# Side-chain swaps in a minibinder against Papaver Flowering locus T

The surface this binder covered on Papaver Flowering locus T was mostly loop, with exposed aromatic side chains, next to a helical stretch carrying acidic residues and an isoleucine. The binder was a 66-residue miniprotein that met this patch with two helices.

Target sequence: MPRPQRDPLVVGRIIGDVLDPFKKSIEIGIAYTSRNITSGCELKPSAVVDHPRVEIGGDDMRTFYTLVMVDPDAPSPSDPSLREYLHWLVTDIPGTTGATYGHEIVTYEAPKPTVGIHRYVFVLFRQLGRQTVYAPGWRQNFNTRDFAEIHNLGLPVAAVYFNCQRENGSGGRRT

Starting binder: KIKKKIQELKEVLKQIKFKLKKLKKNGKKGKRYKYLLKQYKELIKILKKLKKQYKREKEEEKKKKQ

Structure prediction before any mutation:
């Protein structure tokens, strides 16, 4: 190929705003209905009310993973004063399984963007072993890089994101 | 096991404390610093509870051996 493929995490500034560059080494499937999301796709708030189905690749259930879901654009992309807003945190997820087999540290909070288009980022880390993680206290001003460093998670092994904005209903009223 | 949880939590606290010191040295006491400080204080409370529970378990072990 005459030039490298464009990385949607770079195009979407997930690399930079949330993560440092990393090499993907694990497949991750995130599905809100029957379809896995692809990075950069748009989903409506009504499609993401409940937590997604998560499928983690690999071939060893004795390897554990941490899943983080954040919004770097809260409360708005023009003034993201709550960057990053933590939407979901699940630890001790066995490889080849999904989030329901892990320990939910911070419960899923549905995306409800009010201003602008927000990125909702899922990041997967490989753990060194089972570990106890206590909820971080606040959802706002979470720092994914700090969290990974504090818990010795290293670089991400996978990431995917979708875009979401306020849903204007057909024929909706403001008054 | 409580002893393992105490050791793991001590390592987490060490990492947070190091970051707090670095941010303070660089004059960066904004939202990131405040977040980490609150987390540090909450984890210290948890560590105290774990140490108290561990002490009770060790006292019970001594009574059983006597």
């Amino acid at each position: 190929m005459p030039r490298p493929q464009r990385d949607p995490l770079v195009v979407g500034r997930i690399i930079g705003d949330v993560l440092d560059p990393f090499k993907k080494s694990i497949e991750i499937g995130i599905a809100y209905t029957s379809r896995n999301i692809t990075s950069g796709c748009e989903l409506k708030p009504s499609a993401v009310v409940d937590h997604p189905r998560v499928e983690i690749g690999g071939d060893d259930m004795r390897t554990f993973y941490t899943l983080v879901m954040v919004d770097p654009d809260a409360p708005s992309p023009s003034d993201p004063s709550l960057r990053e807003y933590l939407h979901w945190l699940v630890t001790d997820i066995p490889g080849t399984t999904g989030a329901t087999y892990g320990h939910e540290i911070v419960t899923y909070e549905a995306p409800k963007p009010t201003v602008g288009i927000h990125r909702y980022v899922f990041v997967l880390f490989r753990q060194l072993g089972r570990q106890t993680v206590y909820a971080p206290g606040w959802r706002q001003n979470f720092n994914t890089r700090d969290f990974a460093e504090i818990h010795n998670l290293g670089l991400p092994v996978a990431a995917v994101y979708f875009n979401c904005q306020r849903e204007n209903g057909s024929g909706g009223r403001r008054t | 096991k409580i002893k393992k949880k105490i050791q793991e939590l001590k390592e987490v606290l060490k990492q947070i404390k190091f970051k707090l010191k670095k941010l303070k040295k660089n004059g960066k006491k904004g939202k990131r610093y405040k977040y980490l400080l609150k987390q540090y204080k909450e984890l210290i409370k948890i560590l105290k509870k774990l140490k108290k529970q561990y002490k009770r378990e060790k006292e019970e072990e001594k009574k059983k051996k006597q």

All the structures were computer-generated and the effects on binding were predicted from them, so nothing here was measured. Each variant was made from the best design up to that point, which I call the baseline. Swapped positions always refer to the binder.

## Q to V at position 15

With Q swapped to V at position 15, predicted binding went up. The glutamine, on the first helix, had rested against the target's I150, while valine touched E149 as well, although the binder's V12 lost contact with the target's H151. A compact nonpolar group probably suited the surface around I150 better than a flexible amide. This variant became the baseline.

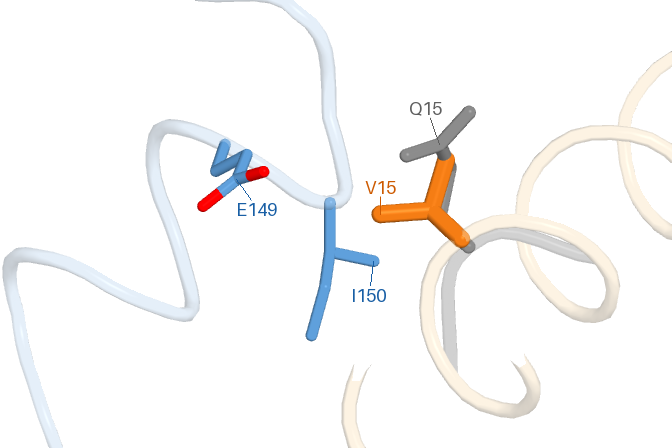
Q to V at position 15, with the old side chain in gray, the new one in orange and target residues E149 and I150 in blue. Each close-up shows one of several predicted models, with close polar atoms joined by dashes; the text follows the consensus of the predictions, so the two can differ.

## K to I at position 19, K to A at position 52

Incorporating K to I at position 19 and K to A at position 52 left predicted affinity about the same. Isoleucine gave up the lysine's salt bridges to the target's D146 and E149 but stayed against E149 and I150, so nonpolar contact may have compensated. Position 52 had no consistent contact with the target in either form. Neither swap was kept.

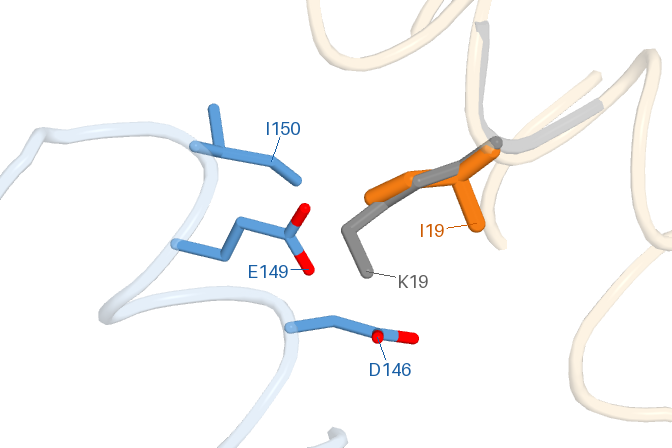
K to I at position 19, beside target residues D146, E149 and I150.

## K to E at position 19, K to H at position 38

In terms of predicted binding, K to E at position 19 with K to H at position 38 was far inferior to the baseline. Glutamate put a negative charge beside the target's D146 and E149, likely turning attraction into repulsion. Histidine still lay against the target's W138, but the binder's E42 lost contact with that ring, so either swap could have contributed.

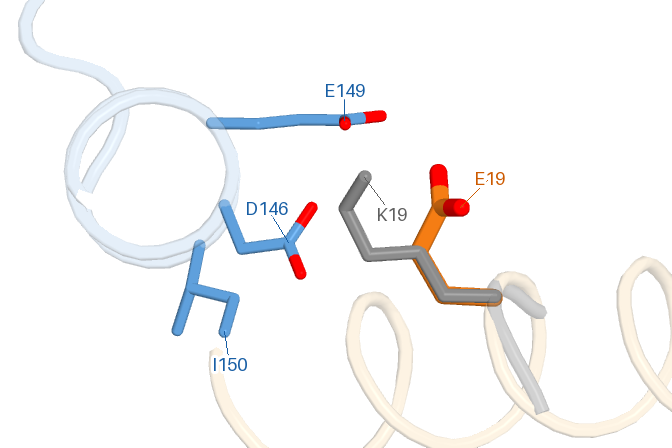
K to E at position 19, with target residues D146, E149 and I150.

## K to H at position 5

In the variant with K to H at position 5, modelled binding was weaker than in the baseline. Lysine had only grazed the target's T132 and Y134. Histidine formed a hydrogen bond to T132, as did the binder's E8. These apparent gains did not explain the decline.

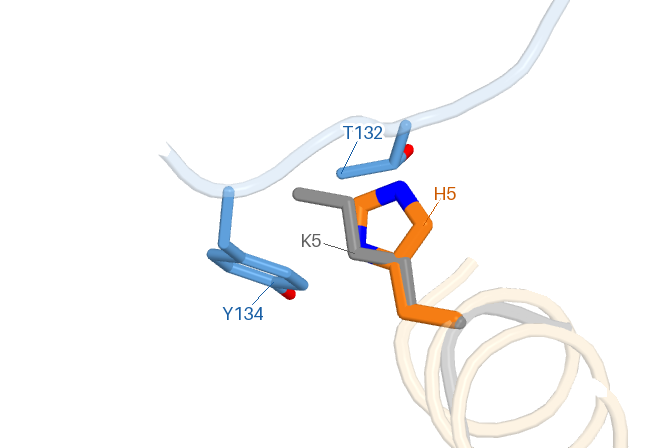
K to H at position 5, near target residues T132 and Y134.

## I to V at position 46

Swapping I to V at position 46 yielded a binder expected to grip about as firmly as the baseline. Both side chains reached the target's Y134 from the second helix, suggesting that isoleucine's extra carbon was dispensable. The baseline kept its isoleucine.

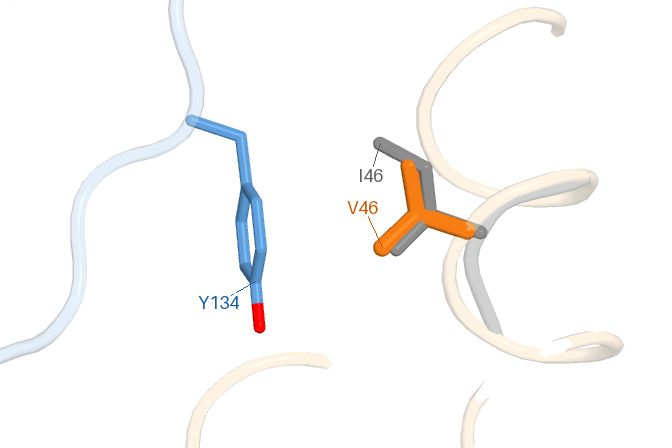
I to V at position 46, next to the target's Y134.

## K to F at position 5, K to V at position 38

When K to F at position 5 was combined with K to V at position 38, predicted binding fell sharply. Phenylalanine merely brushed the target's T132, giving its large ring little to do. Valine stayed on the target's W138, but the binder's E42 again lost that contact. The binder's K38 may have helped position E42, one helical turn away, though no variant changed it alone.

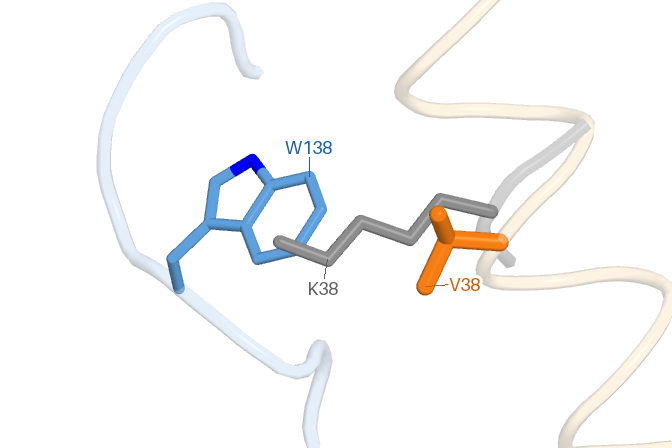
K to V at position 38, beside the target's W138.

## L to H at position 36

Introducing L to H at position 36 reduced computed affinity. Leucine had sat on the second helix, just within reach of the target's D146 and I150. Histidine pressed against D146 and hydrogen-bonded to it. Polar groups must shed water to pair up, and this bond perhaps failed to repay that cost.

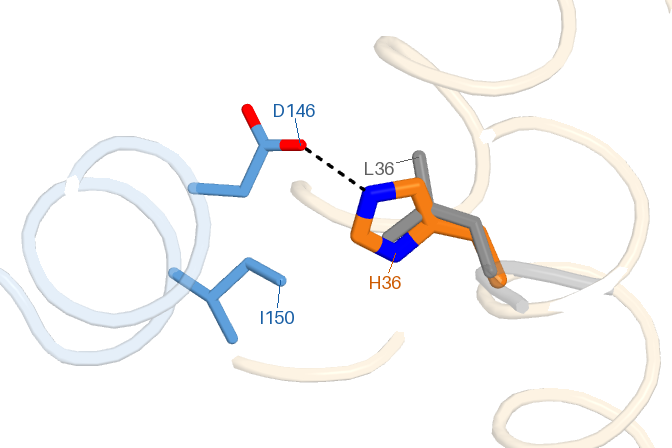
L to H at position 36, with target residues D146 and I150.

## K to E at position 19, Y to T at position 35

K to E at position 19 plus Y to T at position 35 made the binder much poorer than the baseline in predicted binding. Tyrosine had nestled against the target's W138, N141 and F142. In the variant the binder shifted, so that threonine hydrogen-bonded to the target's H103, and glutamate paired with the target's R130 instead of the lysine's acidic partners.

The binder's V12, V15 and K31 also lost their respective contacts with the target's I150, E149 and S81. Removing a ring while reversing a charge plausibly undermined the original seating.

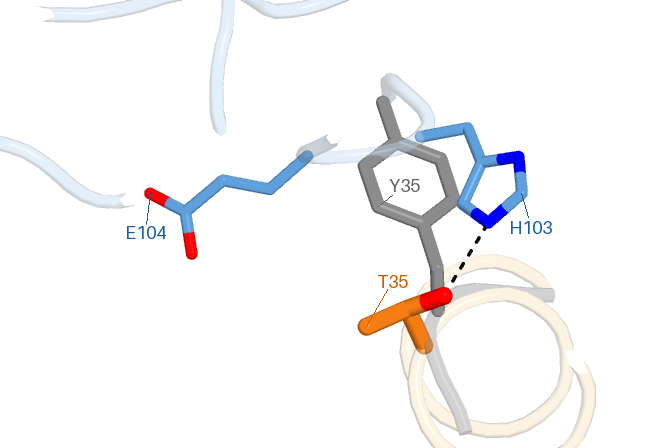
Y to T at position 35, with the old binder laid onto the new pose and target residues H103 and E104 drawn.

## K to L at position 5, E to K at position 8

In the variant carrying K to L at position 5 and E to K at position 8, the computed interaction was far weaker. Leucine settled against the target's T132, while position 8 skimmed the target's R130, Q131 and T132 both before and after. A positive charge near R130 may have been unfavorable, but such light contacts hardly accounted for so large a drop.

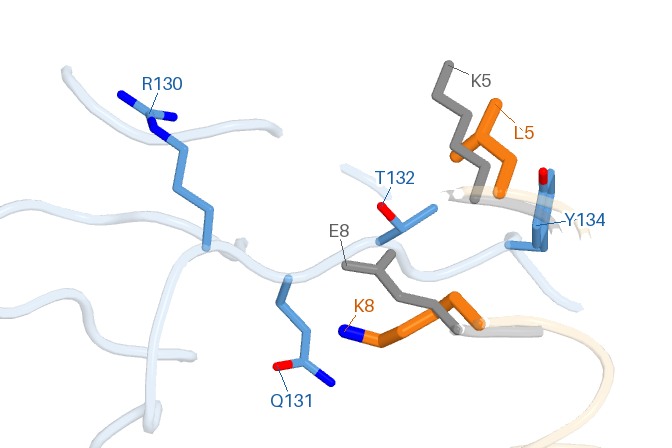
E to K at position 8 and K to L at position 5, with target residues R130, Q131, T132 and Y134.

## K to I at position 19

On its own, K to I at position 19 gave a binder predicted to hold on about as firmly as the baseline, which stayed unchanged. Again the salt bridges disappeared while contact with the target's E149 and I150 remained. A positive charge therefore seemed optional here, at least with a nonpolar side chain in its place.

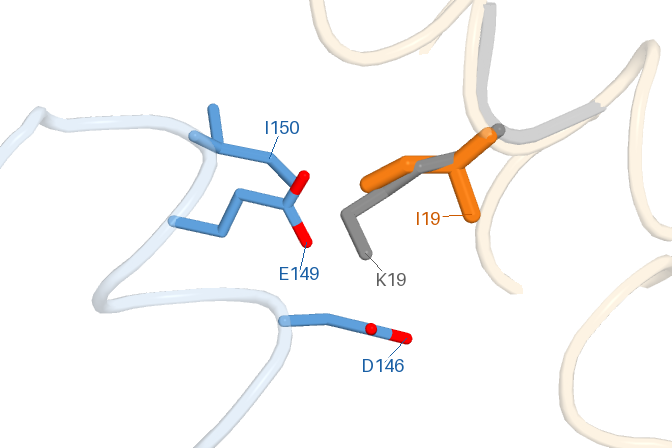
K to I at position 19, shown with the target's D146, E149 and I150.

## V to T at position 15, Y to N at position 35

With V to T at position 15 and Y to N at position 35, predicted binding went down. Threonine kept valine's contacts with the target's E149 and I150 but made the position more polar. Asparagine touched the target's W138 and hydrogen-bonded to the N141 backbone, yet no longer reached F142, and the binder's K31 came away from N141. Either the added hydroxyl or the missing ring could have been responsible.

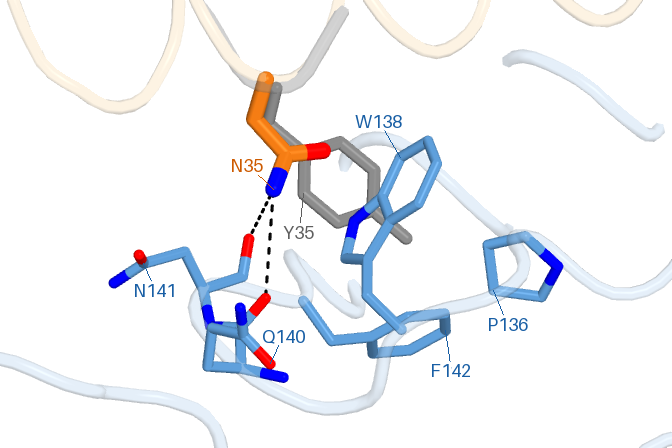
Y to N at position 35, among target residues P136, W138, Q140, N141 and F142.

## L to W at position 43, I to S at position 46

Incorporating L to W at position 43 and I to S at position 46 greatly reduced predicted affinity. Both original residues had leaned on the target's Y134. Tryptophan still did, but serine made no lasting contact. Elsewhere, the binder's E8 gained a hydrogen bond to the target's T132, and the binder's K31 lost touch with the target's N141. Extra bulk at one position and a small polar group at the other may have spoiled the fit around Y134.

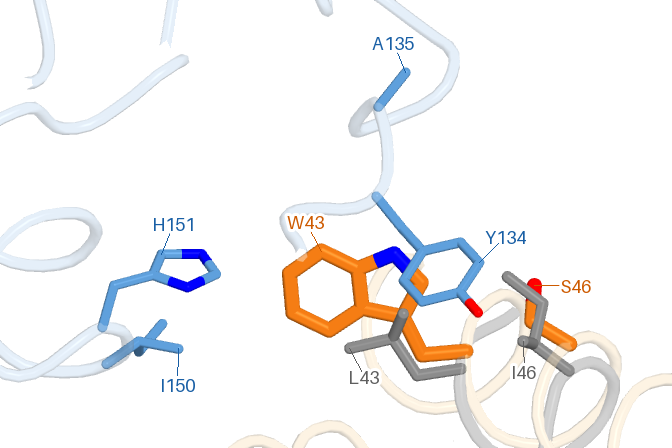
L to W at position 43 and I to S at position 46, with target residues Y134, A135, I150 and H151.

## I to F at position 16

For modelled binding, I to F at position 16 left the design far inferior to the baseline. Phenylalanine still met the target's I150, but the binder's V12 traded I150 for H151. As in the previous variant, the binder's E8 gained its bond to the target's T132 and K31 left the target's N141. The ring was probably too bulky to fit without disturbing its neighbors.

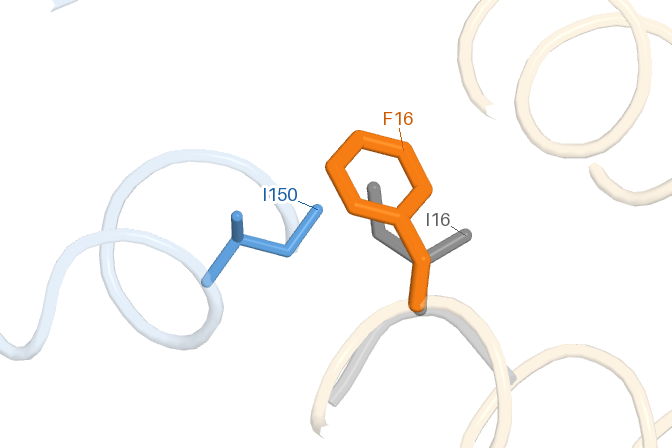
I to F at position 16, beside the target's I150.

## V to Y at position 12, E to M at position 42

V to Y at position 12 with E to M at position 42 yielded a binder predicted to grip more firmly than the baseline. Valine had touched only the target's I150. Tyrosine lay against I150 and H151 and hydrogen-bonded to Q131 and the T132 backbone, spanning the target's helix and loop. The binder's E8 also gained contact with Q131.

On the second helix, methionine kept glutamate's contact with the target's W138 and added A135 and P136, a nonpolar stretch likely to suit an uncharged, flexible chain. Neither swap was tried alone, so their contributions could not be separated. Both entered the baseline.

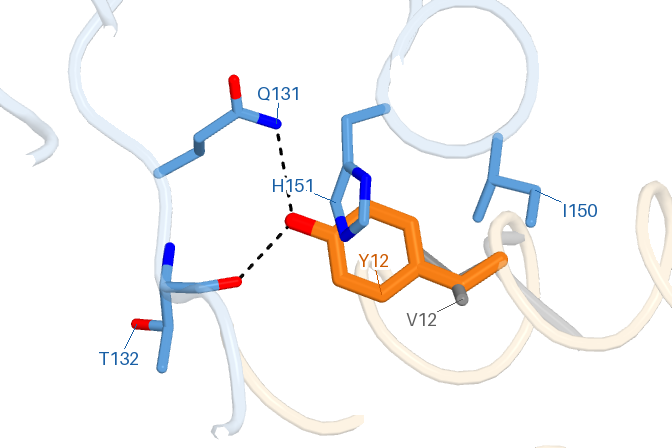
V to Y at position 12, with target residues Q131, T132, I150 and H151.

## L to A at position 9, Y to N at position 35

When L to A at position 9 and Y to N at position 35 were made in the new baseline, predicted binding dropped steeply. Leucine had rested on the target's Y134, and tyrosine on its W138, N141 and F142. The variant could not be placed reliably on the target, so its contacts were unknown. Trimming a large side chain from each helix may have removed too much support.

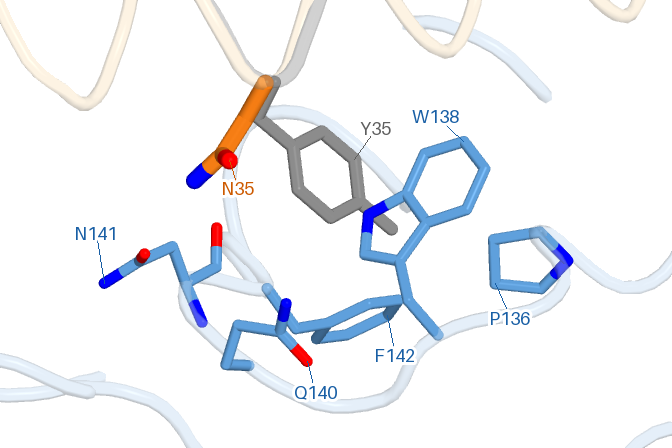
Y to N at position 35, with the variant laid onto the earlier design's pose beside target residues P136, W138, Q140, N141 and F142.

## The final design

The best design carried Q to V at position 15, V to Y at position 12 and E to M at position 42. It was predicted to bind better than the starting binder, and its interface was modelled with confidence.

Final binder: KIKKKIQELKEYLKVIKFKLKKLKKNGKKGKRYKYLLKQYKMLIKILKKLKKQYKREKEEEKKKKQ

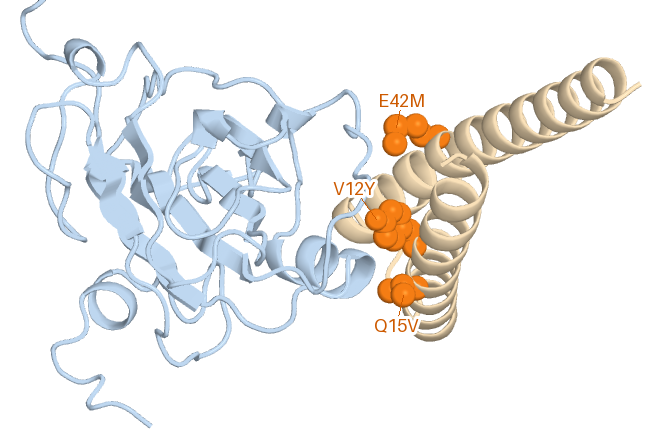
The whole final complex, with the target in pale blue, the binder in pale orange and side chains that differ from the start as orange spheres.

## What this target wanted from a binder

Around the target's I150, the predictions favored compact nonpolar side chains, namely valine at binder position 15 and isoleucine at 16. The target's Y134 was covered by leucines at 9 and 43 and by isoleucine or valine at 46, while tyrosine at 35 and lysine at 38 met its W138. Tyrosine at 12, bridging helix and loop, and methionine at 42, along the nonpolar loop, were favored as a pair.

Facing the target's acidic D146 and E149, position 19 accepted lysine or isoleucine. The binder's R32 also formed a salt bridge to D146, and its K31 bonded to the target's S81 backbone, but neither was varied.

The predictions argued against phenylalanine at 16 and against histidine at 5 or 36, despite the added hydrogen bonds. Less directly, because these came only in paired swaps, they disfavored glutamate at 19, lysine at 8, small polar residues at 35 or 46, alanine at 9, tryptophan at 43 and replacement of the lysine at 38.